Scientist: The target is a glutaredoxin from Mycobacteriaceae: MITAMLYMQPGCIESVSAAAVLAEHRVPFLTQDVRTSEDAAVEVVDWYRTDRPDDVPATPVVVLLGGEVCFGAMQLHAHLSGLGEMTEAVAA

The starting design is a 94-residue minibinder: NRLARRRRLMKKKKEFEGMADFLARMIKLAAEMMEAQGIEDKDKIDELESIANRLESLMEAYEAAGDDEDRIAELINEAERINADLMALLNALA

Where does it sit?

Colleague: The structures are computed, and every verdict on binding derives from them rather than from measurement. Binder helices 1 and 3 gather around the target's Met74. Helix 1 also meets target residues including Glu24, His77 and Glu85, while helix 3 reaches target Ile13 and Glu14.

Scientist: Is the interaction likely to be reinforced by the binder substitution A94Q?

Colleague: Yes, likely greatly reinforced, and this becomes the current lead. The C-terminal alanine has no stable partner, whereas the longer, polar glutamine hydrogen-bonds to the backbone of target Gly11 and rests against Ile13. Binder Asn91 gives up its hydrogen bond and packing with that isoleucine.

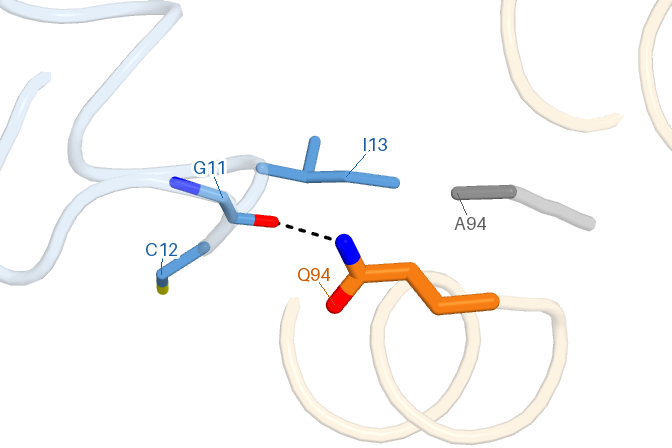
A94Q, with the old side chain gray, the new one orange, and target Gly11, Cys12 and Ile13 blue. Here and below, any dashes link polar atoms that lie close in one sampled model; a bond that most other predictions lack is treated as absent in the text.

Scientist: Is E80F, in helix 3, an improvement or a regression?

Colleague: A predicted regression. In the current lead, glutamate touches target Met74 and forms a salt bridge with Arg52. Phenylalanine lies against target Met74 and Gln75 but cannot pair charges, and new hydrogen bonds from binder Asn83 and Asn91 apparently don't compensate.

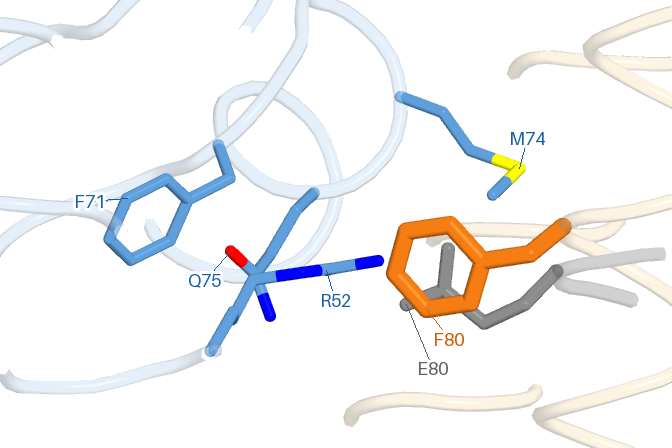
E80F with target Arg52, Phe71, Met74 and Gln75.

Scientist: How would you describe the impact of F22P on binding?

Colleague: Strongly negative, most likely. Phenylalanine nestles against target Ala73, Met74 and His77; with proline, no reliable binding arrangement emerges. Proline removes the aromatic ring and may also distort helix 1.

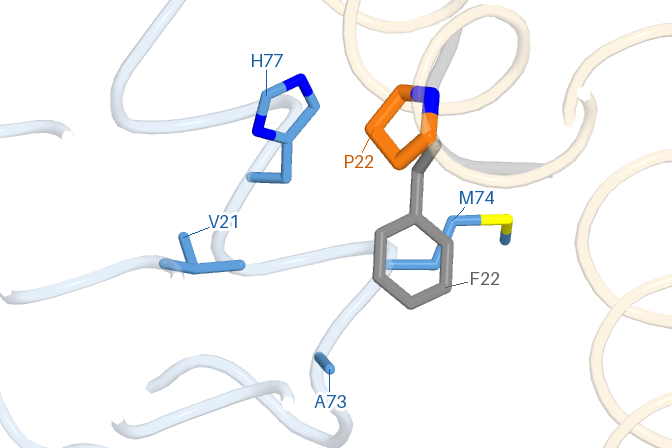
F22P overlaid on the earlier design's pose, with target Val21, Ala73, Met74 and His77.

Scientist: Does the E80R variant outperform the current lead?

Colleague: No, it is predicted to underperform badly. Arginine puts a positive charge near target Arg52, presumably turning attraction into repulsion, and the binder shifts position.

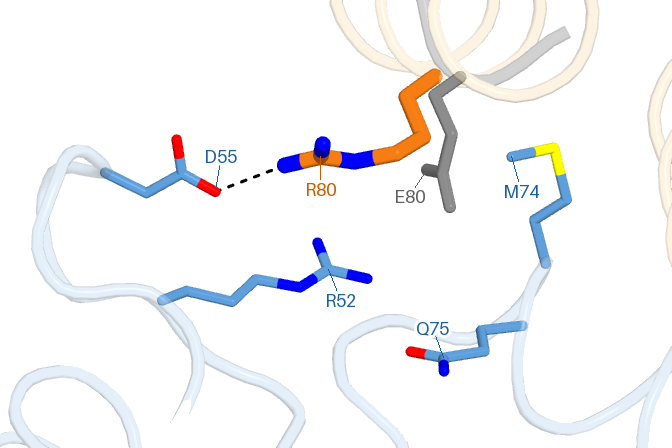
E80R with target Arg52, Asp55, Met74 and Gln75.

Scientist: Would you expect N91Y to destabilise the complex?

Colleague: Yes, likely severely. This helix 3 asparagine now only grazes target Cys12 and Ile13, yet tyrosine leaves the binder's placement uncertain. There may be no room for a bulky ring.

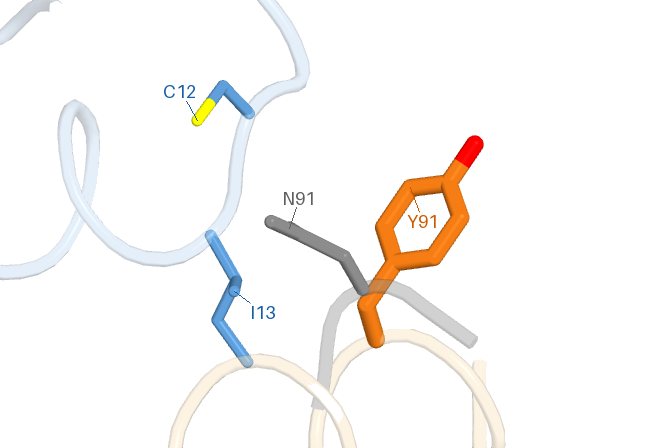
N91Y with target Cys12 and Ile13.

Scientist: Were the binder to carry R25Y, how would it fare?

Colleague: Likely much worse than the current lead. The helix 1 arginine forms a salt bridge with target Glu24, which neutral tyrosine cannot replace. The variant has no dependable docking geometry, suggesting that the charge pair helps anchor the helix.

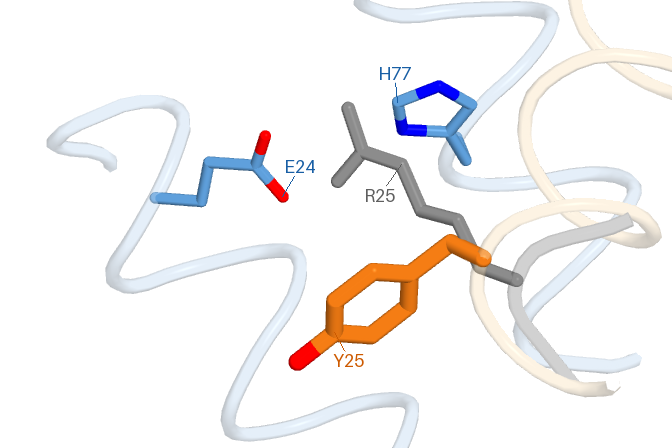
R25Y with target Glu24 and His77.

Scientist: Is E80K likely to reinforce the interaction?

Colleague: No, it is likely to undermine it sharply. Lysine replaces the acidic partner of target Arg52 with another positive charge. Repulsion is plausible, though the modelled complex is too uncertain to show it.

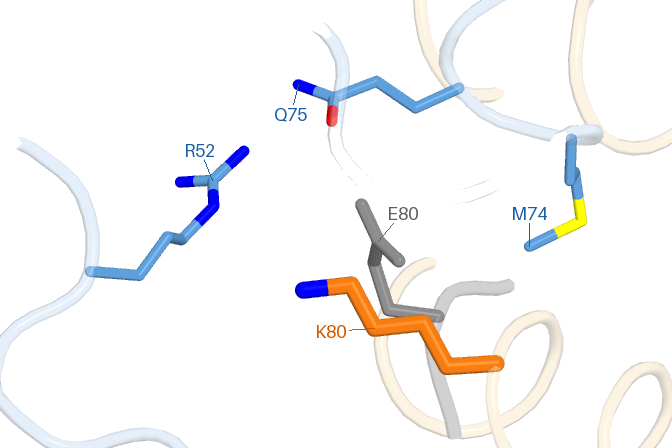
E80K with target Arg52, Met74 and Gln75.

Scientist: Is M19K, in helix 1, an improvement or a regression?

Colleague: A large predicted regression. Lysine keeps methionine's contact with target Met74 and adds Ala78, while binder Glu80 loses its bridge to target Arg52. Placing a charge against these nonpolar side chains may be costly.

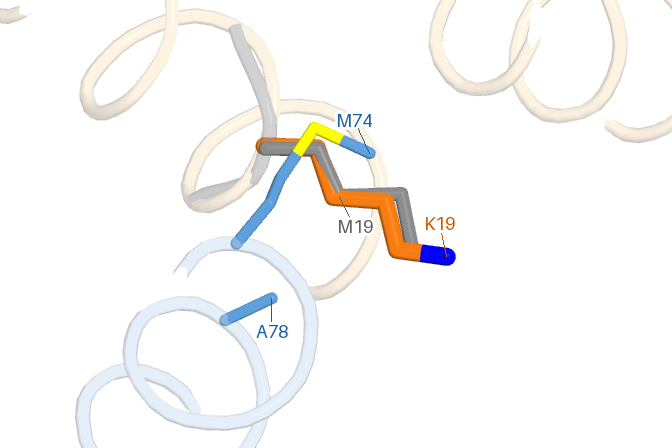
M19K with target Met74 and Ala78.

Scientist: What impact does M19A have?

Colleague: Positive, most likely, and it joins A94Q in the current lead. Alanine still touches target Met74, and binder Ala79 now does too. The salt bridges from binder Lys14 and Glu80 to target Glu85 and Arg52 both go. Perhaps a small nonpolar residue allows a snugger fit around Met74 that outweighs them.

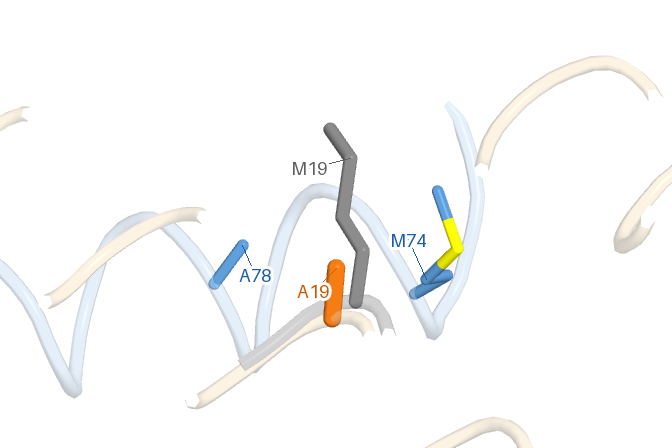
M19A with target Met74 and Ala78.

Scientist: On this background, does E80F outperform the current lead?

Colleague: No, it is predicted to fall far short. Both side chains lean on target Met74, and the bridge to Arg52 is already absent, so the contacts don't explain the drop.

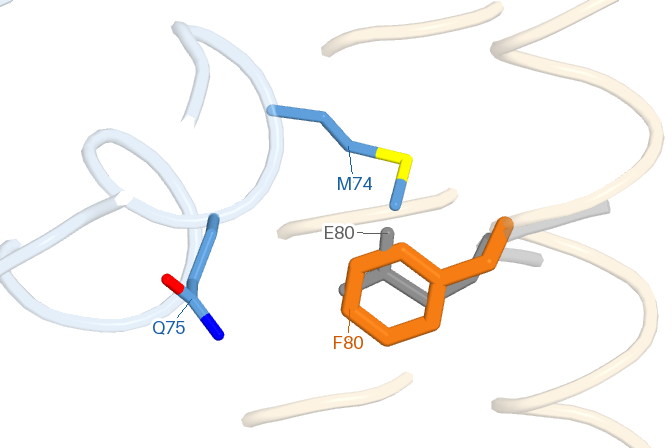
E80F with target Met74 and Gln75.

Scientist: Would you expect the reversion Q94A to destabilise the complex?

Colleague: Yes, likely by a lot. Alanine loses the hydrogen bond to target Gly11 and only brushes Ile13. Binder Glu80 regains its bridge to target Arg52 without rescuing the variant, which supports glutamine's role as a terminal anchor.

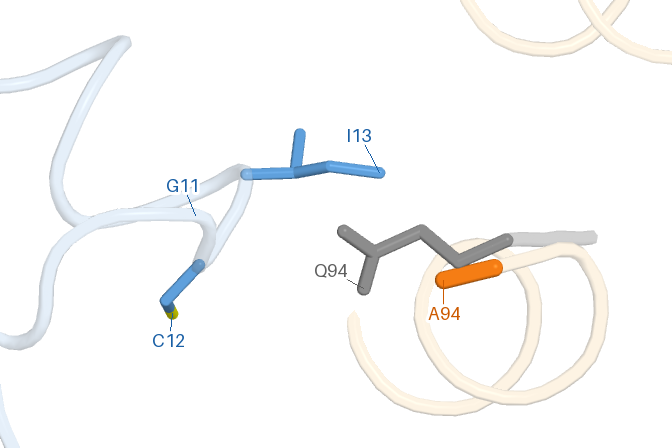
Q94A with target Gly11, Cys12 and Ile13.

Scientist: How would the binder fare with E15D, in helix 1?

Colleague: Likely far worse. Glutamate rests on target Ala78, which aspartate, one carbon shorter, scarcely reaches. The charge is unchanged, so reach seems to matter. Again, binder Glu80 pairs with target Arg52 to no avail.

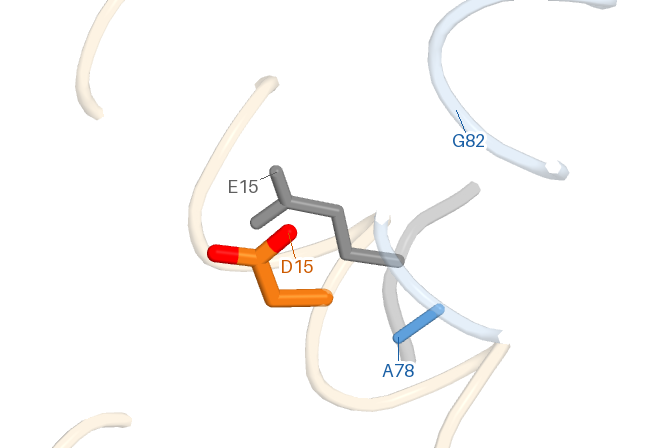
E15D with target Ala78 and Gly82.

Scientist: Is the interaction likely to be reinforced by E15Y?

Colleague: Yes, likely reinforced, and the current lead takes it on. Tyrosine keeps the contact with target Ala78 and extends to His79, although binder Leu90 lets go of target Ile13. The broad ring probably covers more of the target helix.

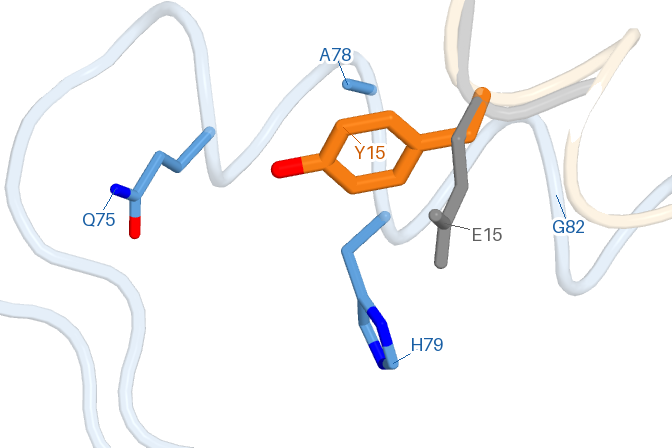
E15Y with target Gln75, Ala78, His79 and Gly82.

Scientist: Is Y15F an improvement or a regression?

Colleague: A regression, by prediction. Phenylalanine stays on target Ala78 but meets Gln75 instead of His79. Tyrosine's hydroxyl may help position the ring, though it shows no hydrogen bond to the target.

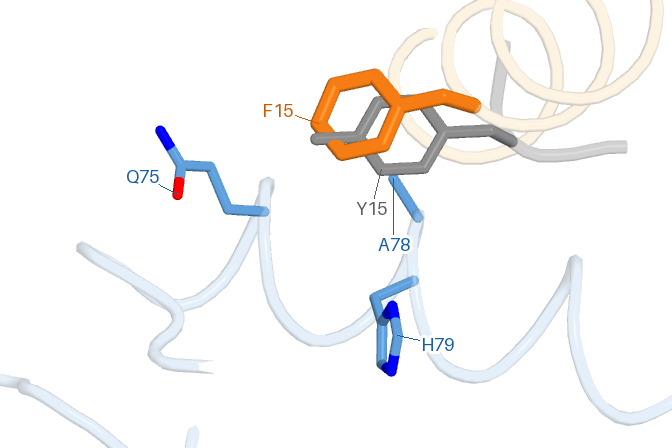
Y15F with target Gln75, Ala78 and His79.

Scientist: How would you describe the impact of Y15H?

Colleague: Very negative, most likely. The smaller ring retains target Ala78 but loses His79, and binder Glu80 loses a hydrogen bond to target Gln75. Aromatic character alone appears insufficient.

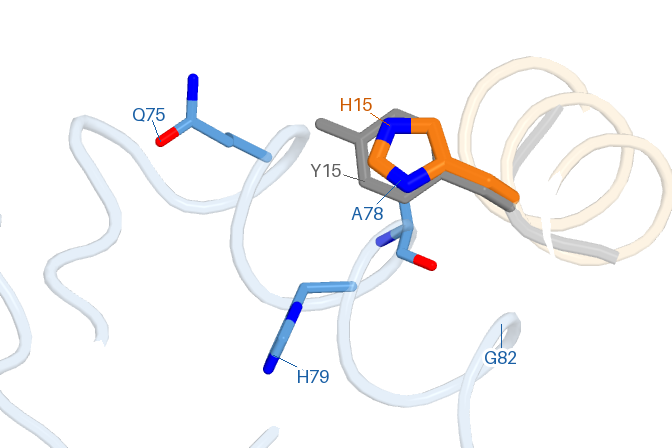
Y15H with target Gln75, Ala78, His79 and Gly82.

Scientist: Is it correct to say that Y15I outperforms the current lead?

Colleague: No, its predicted binding is far weaker. Isoleucine hardly meets target Ala78 and misses His79, even as binder Leu90 returns to target Ile13. A hydrophobic side chain without tyrosine's reach seems a poor substitute.

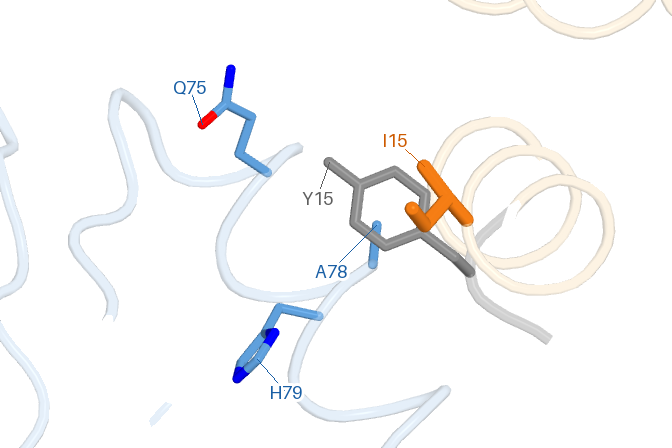
Y15I with target Gln75, Ala78 and His79.

Scientist: Would you expect Y15V to destabilise the complex?

Colleague: Yes, likely greatly, and the binder cannot be placed with confidence. Valine is shorter still and presumably cannot span target Ala78 and His79 as tyrosine does.

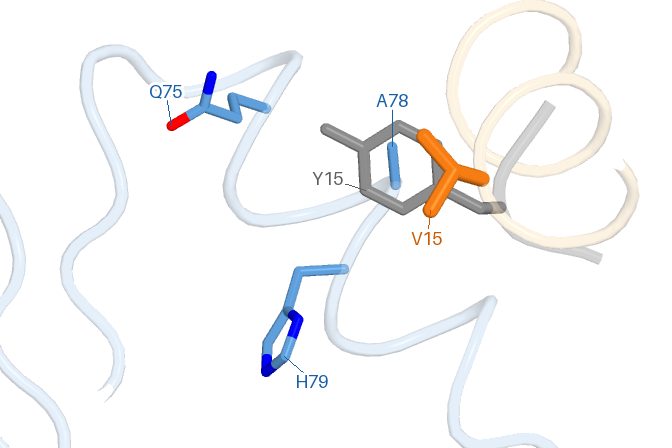
Y15V with target Gln75, Ala78 and His79.

Scientist: Were helix 3 to carry M87K, how would the binder fare?

Colleague: Likely worse. Methionine lies against target Glu14; lysine does the same and adds a salt bridge. That pairing may not repay the cost of stripping water from the charges.

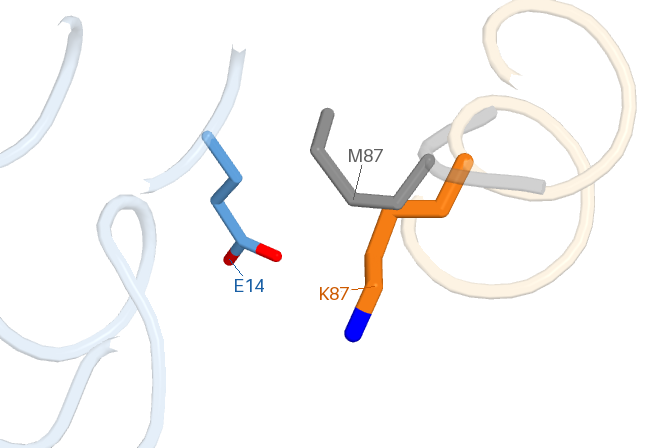
M87K with target Glu14.

Scientist: Is M33R, in helix 1, likely to reinforce the interaction?

Colleague: No, it likely undermines it. Both side chains touch target Ile13, and binder Leu90 regains contact there, so the contacts offer no clear cause. Nonpolar Ile13 may prefer an uncharged neighbour.

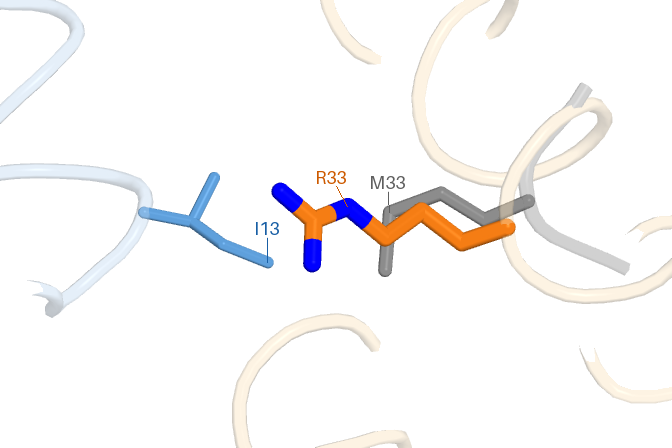
M33R with target Ile13.

Scientist: Which design comes out best overall?

Colleague: The one carrying E15Y+M19A+A94Q. Its interface is confidently modelled, and it is predicted to bind far better than the start: NRLARRRRLMKKKKYFEGAADFLARMIKLAAEMMEAQGIEDKDKIDELESIANRLESLMEAYEAAGDDEDRIAELINEAERINADLMALLNALQ

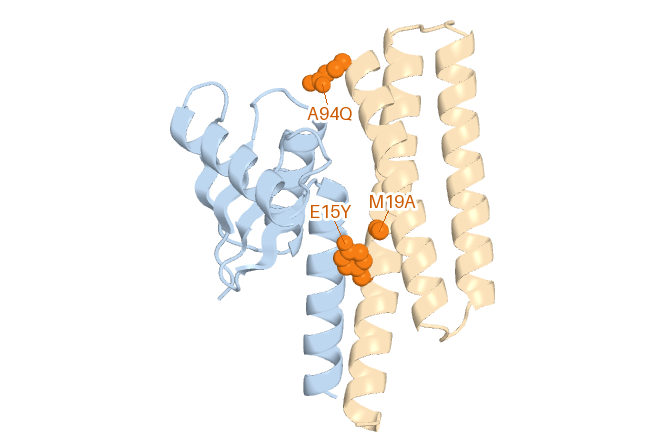
The final complex, with the target pale blue, the binder pale orange and side chains that differ from the start as orange spheres.

Scientist: So what does this target want from a binder?

Colleague: The predictions favor a largely nonpolar cradle for target Met74, built from the binder's aromatic Phe22 and small Ala19, with Leu23, Ala79, Glu80 and Asn83 alongside. Around it, they favor binder Tyr15 spanning target Ala78 and His79, positive Arg25 opposite target Glu24, and Gln94 hydrogen-bonding to the target backbone at Gly11. Glutamate fares best of the residues tried at binder position 80, even when it makes no salt bridge.

On the binder, they argue against positive charges at 19, 33, 80 and 87, shorter side chains at 15, proline at 22, and tyrosine at 25 or 91. An added salt bridge is no guarantee of better predicted binding, especially if packing is lost along the way.